Side-chain choices in a minibinder against a bacterial protein-tyrosine-phosphatase

The starting design was a helical minibinder of 79 residues, modelled against a protein-tyrosine-phosphatase from Pseudomonadota. The structures and binding effects described here are plausible, but all were computed and none was measured.

Target sequence: MHSKIYWIETIANLRLAIMARPRAGDWLQDEISHWKESGVEIVVSLLESEEVSELELELEATFCRQNDIAFISFPIPDRGLPTDTQAALRLASTLTNTGKPVAIHCRAGIGRSSIMAAAVLITAGFTPEEALHAIQKARGLPIPDTDNQRNWVLELKS

Starting binder sequence: SLEGLSPREQARVIYKKKIRMFKRLYKELMKELAEAQADLAEASEGERAIYQALIAEIKEEIKEVEEELVKFRALLAAL

The binder lay against the target with two helices joined by a short loop. On the first helix, M21, F22 and L25 gathered around target W27, with M21 also touching target D26 and L25 touching target R23. Farther along, binder E32 formed a salt bridge with target R21.

On the second helix, I50 rested against target I110, P142 and D145, and A53 lay against target L141. Binder Y51 made a hydrogen bond to target R79, while binder E47, E57 and E61 paired with target R79, R139 and R23, respectively. Binder E64 and V65 met the target's first residue, M1.

Each variant below carried one mutation in the binder and was compared with the template, meaning the best design up to that point. The starting design was the first template.

1. E to K at position 32, on the first helix, was predicted to be neutral. The glutamate had formed a salt bridge with target R21, and the lysine still lay against that arginine, though without the attraction of opposite charges. Since reversing the charge cost so little, the original bridge probably contributed little overall, as is common for flexible ion pairs exposed to water. The template kept E32.

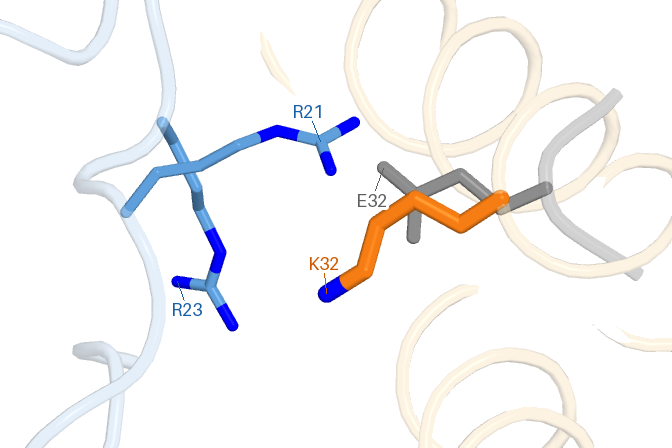
E to K at position 32 beside target R21 and R23, with the old side chain in gray, the new one in orange and the target's residues in blue. Only one of the repeated predictions is pictured each time, with dashes for its possible hydrogen bonds; some don't hold up in repeat predictions, and the text doesn't count them.

2. With E to R at position 57, on the second helix, predicted binding was weaker. E57 had paired with target R139, whereas the arginine variant could not be placed on the target with confidence. A likely explanation is that the mutation removed a useful attraction and set two positive groups against each other. It was not carried forward.

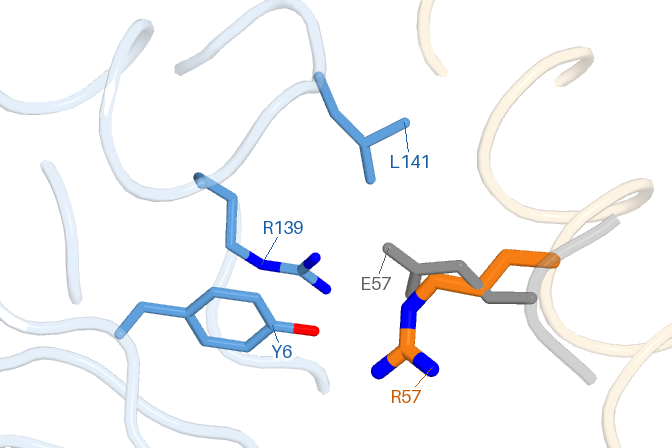
E to R at position 57, shown with target Y6, R139 and L141.

3. The variant with L to F at position 25 ranked worse. On the first helix, the leucine had fitted against target R23 and W27; with phenylalanine, the model gave no reliable binding position. Both residues are hydrophobic, so the difficulty may have been shape, with a broad, rigid ring unable to settle where the smaller leucine had. L25 stayed.

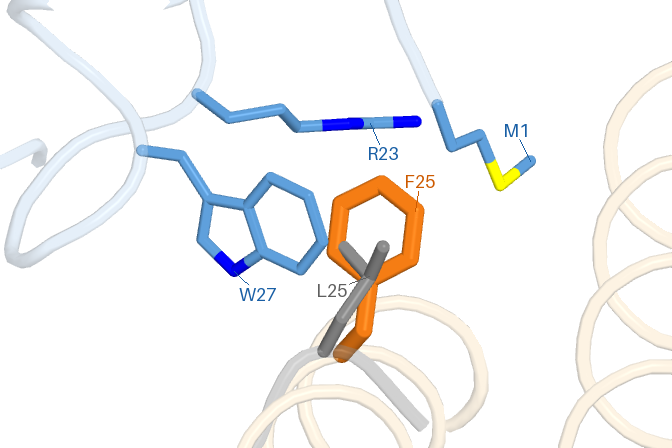
L to F at position 25, with target M1, R23 and W27 drawn nearby.

4. V to W at position 65, late in the second helix, was expected to reduce affinity. Valine had touched target M1, but the placement of the tryptophan variant was too uncertain for new contacts to be read. The large indole may have been hard to accommodate beside the target's N terminus. The template was unchanged.

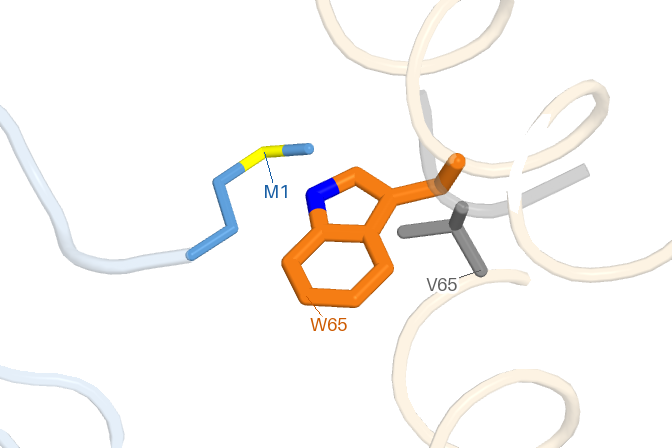
V to W at position 65, next to target M1.

5. Computed binding went down with F to L at position 22. The phenylalanine had been one of the first-helix residues lying against target W27, and the leucine variant had no well-defined position on the target. Leucine is shorter and branched, so it may have covered the tryptophan less well despite being hydrophobic. F22 was retained.

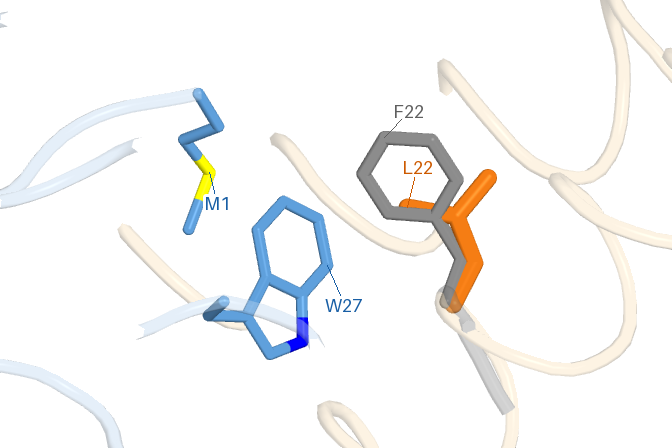
F to L at position 22, with the variant superimposed on the template's pose beside target M1 and W27.

6. R to Y at position 24, on the first helix, was predicted to be beneficial. The arginine had only grazed target D26, whereas the tyrosine settled against target A24 and W27. An aromatic ring offers a broad surface to a methyl group or another ring, so the gain plausibly came from extending the nonpolar cluster around the target's tryptophan. This variant became the template.

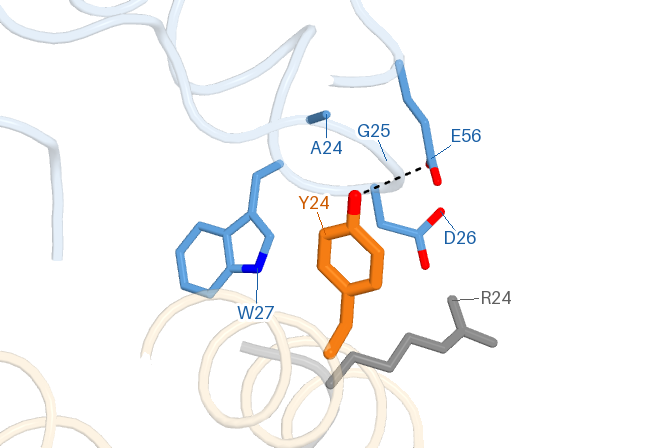
R to Y at binder position 24, among target A24, G25, D26, W27 and E56.

7. With M to F at position 21, the design ranked far worse. The methionine had lain against target D26 and W27 and also made a backbone hydrogen bond with W27. No dependable arrangement of the complex emerged for the phenylalanine variant. Methionine can bend to follow a surface, and a stiff ring may have prevented the close approach needed for both the packing and the hydrogen bond. The template kept M21.

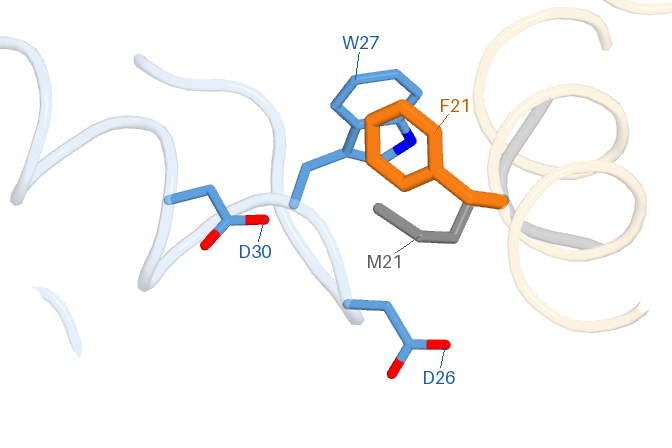
M to F at position 21, with the variant overlaid on the template's pose near target D26, W27 and D30.

8. F to I at position 22 was predicted to be deleterious. In the current template, F22 touched both target M1 and W27, while isoleucine lost M1 and only brushed W27. Together with the leucine variant, this suggested that short, branched side chains could not reach far enough from this point on the helix. The mutation was dropped.

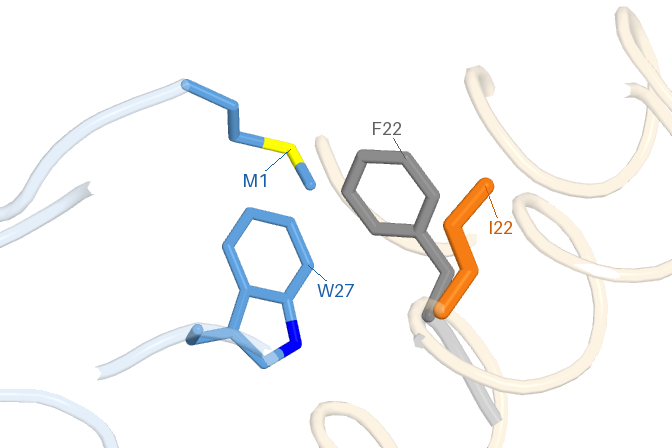
F to I at position 22, shown with target M1 and W27.

9. F to Y at position 22 left computed binding about the same. Tyrosine preserved the phenylalanine's contacts with target M1 and W27. The shared ring seemed to do the work, with the added hydroxyl bringing no evident benefit or penalty. F22 remained in the template.

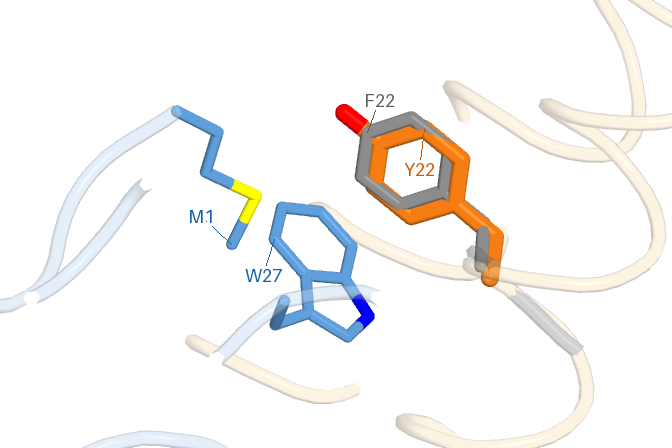
F to Y at position 22, alongside target M1 and W27.

10. The variant with F to M at position 22 ranked about level with the template. Like phenylalanine, methionine reached both target M1 and W27, so an aromatic ring was apparently not required. Across the substitutions at this position, the simplest inference was that reach and shape mattered: F, Y and M could span the gap, while L and I fitted less well. The template did not change.

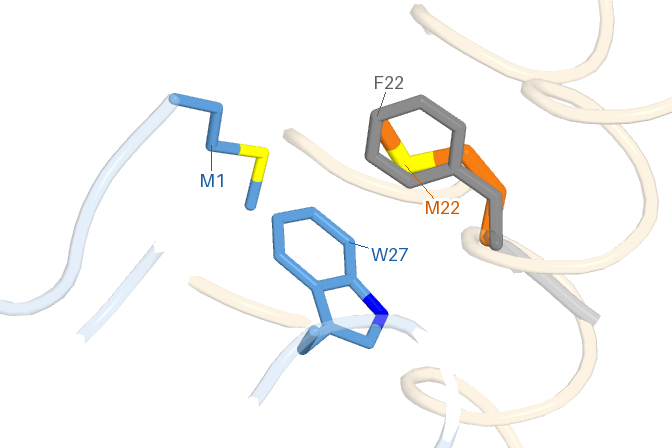
F to M at position 22, with target M1 and W27 in view.

11. For I to W at position 50, on the second helix, predicted binding was weaker. Isoleucine had rested on target P142 and D145. Tryptophan kept those contacts, extended to target P144 and T146, and formed a hydrogen bond to the backbone of P144. These added contacts did not explain the outcome, although fitting so bulky a group against the target loop may have carried a cost. The mutation was not kept.

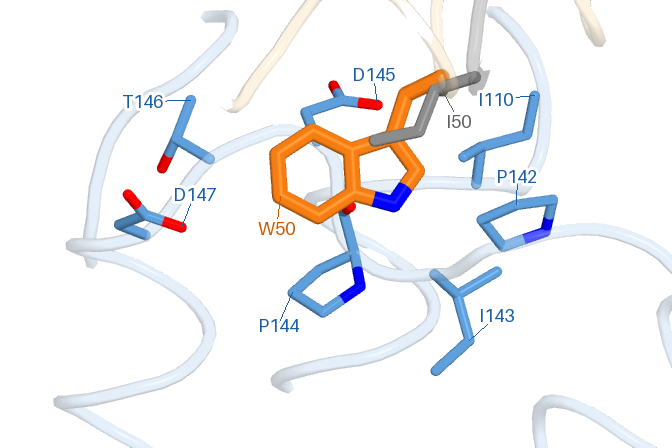
I to W at position 50, beside target I110 and the stretch from P142 to D147.

12. E to P at position 57 was expected to reduce affinity greatly. The salt bridge with target R139 disappeared, and proline made no consistent contact in its place. The binder also shifted: I50 left target D145, Y51 lost its hydrogen bond to target R79, and E35 moved away from the like-charged target E54. Both replacements of E57 had removed its negative charge, but proline also lacks the amide hydrogen that a helix needs, so distortion of the second helix may account for the larger effect. E57 stayed.

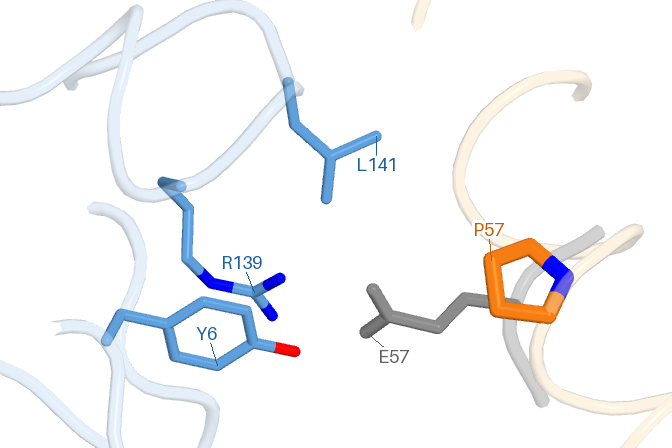
E to P at position 57, near target Y6, R139 and L141.

13. Computed binding went up with E to D at position 32. Both acids formed a salt bridge with target R21, so the type of contact did not explain the difference. Aspartate is one methylene shorter and may have held the pair in better geometry, or given up less freedom on binding. That reading also fitted the neutral result for lysine, if the glutamate's bridge had been of little value. The new template carried Y24 and D32.

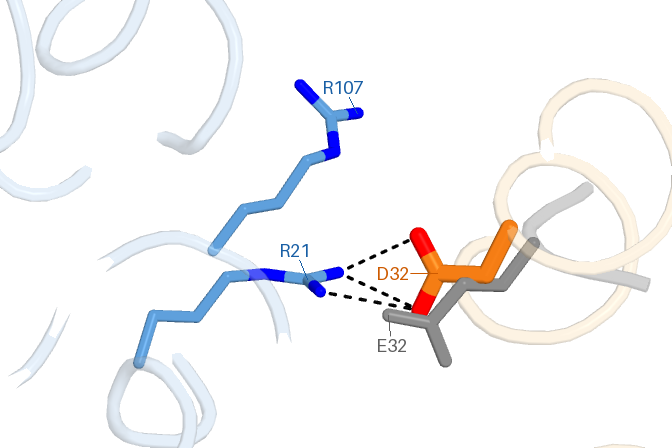
E to D at position 32, shown with target R21 and R107.

14. Y to W at position 24 was predicted to be neutral. In this template, the tyrosine touched target A24 and made a hydrogen bond to target E56. Tryptophan kept the A24 contact and exchanged the hydrogen bond for packing against target W27, while elsewhere binder V65 gained contact with target M1. The gains and losses may have balanced, suggesting that either aromatic residue suited the site. Y24 was retained.

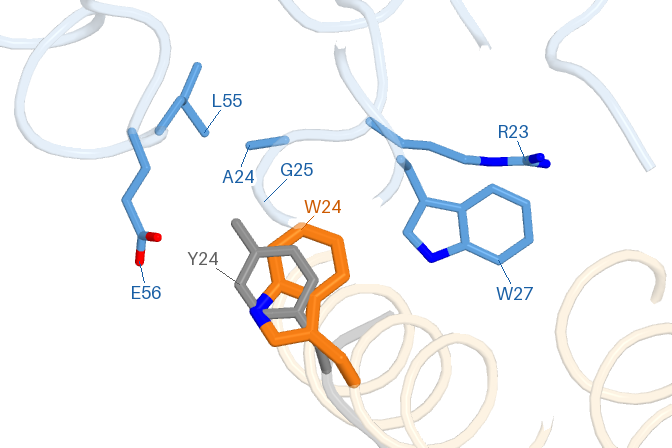
Y to W at binder position 24, among target R23, A24, G25, W27, L55 and E56.

15. With I to T at position 50, predicted binding was far stronger. Threonine preserved the isoleucine's contacts with target P142 and D145 and added a hydrogen bond to the backbone of P142. Elsewhere, S44 in the binder's loop gained a hydrogen bond to target D147, binder E47 came against the same aspartate, and binder L54 reached target A108, although binder E61 lost its salt bridge with target R23. Tryptophan had also bonded to the backbone of this target loop, so a hydrogen bond alone was an unlikely explanation. More plausibly, a small polar side chain satisfied the backbone while letting its neighbours settle closer. This variant became the template.

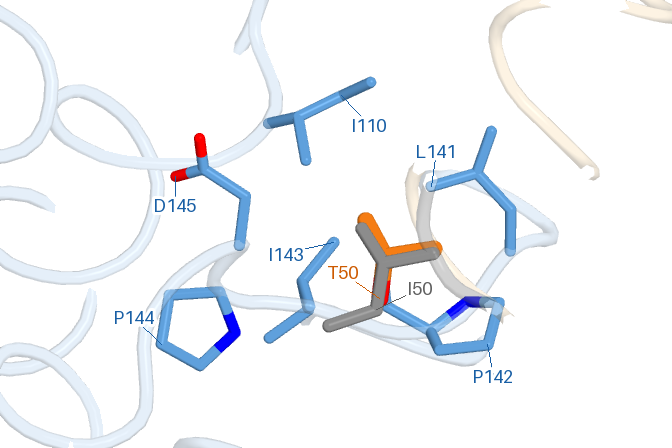
I to T at position 50, beside target I110 and the loop from L141 to D145.

16. L to W at position 54, on the second helix, made little difference to computed binding. Leucine had lain against target A108 and I110, and tryptophan touched the same residues. The site appeared to have room for a larger hydrophobic group without rewarding the extra surface. The template kept L54.

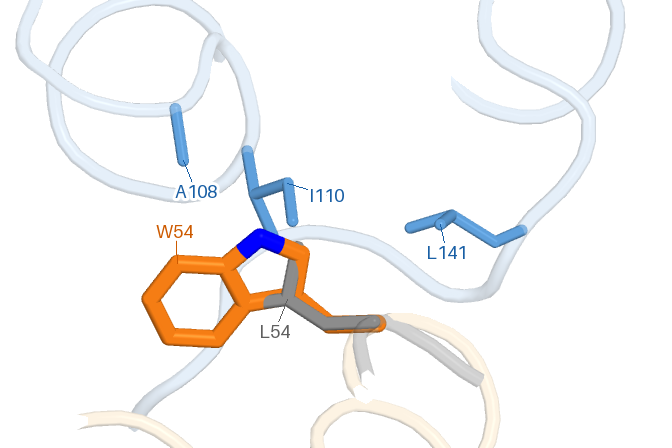
L to W at position 54, with target A108, I110 and L141.

The best design overall was variant 15, which combined R to Y at position 24, E to D at position 32 and I to T at position 50. It ranked far better than the starting design, and its interface was predicted with confidence.

Final binder sequence: SLEGLSPREQARVIYKKKIRMFKYLYKELMKDLAEAQADLAEASEGERATYQALIAEIKEEIKEVEEELVKFRALLAAL

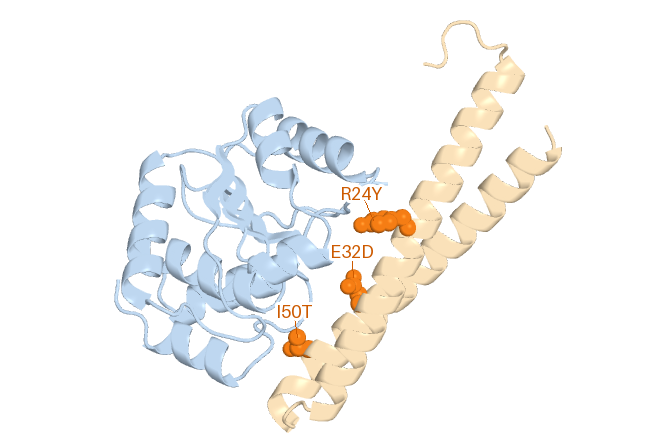
The whole final complex, with the target in pale blue, the binder in pale orange and the side chains that differ from the start as orange spheres.

On the binder's first helix, the predictions favored a closely fitted hydrophobic group around target W27: flexible methionine at position 21, a side chain with enough reach at 22 (F, Y or M), and leucine at 25. Beside these, position 24 did best with an aromatic residue, Y or W, against target A24. Position 32 favored aspartate opposite target R21.

On the second helix, the predictions favored small, polar threonine at position 50 against the backbone of target P142, and glutamate at 57 facing target R139. Position 54 accepted either L or W over target A108 and I110. The final model also paired binder R20, E28 and E35 with target D26, R21 and R107, respectively, and showed hydrogen bonds from binder S44 to target D147 and from binder Y51 to target R79 and D145, although no variant tested those positions.

The changes to avoid, by these predictions, were bulky rings at binder positions 21, 25, 50 and 65, short branched residues at 22, and arginine or proline at 57. Added bulk or extra contacts did not reliably improve predicted binding, which appeared to depend more on matching each side chain's length, shape and polarity to the patch of target it faced.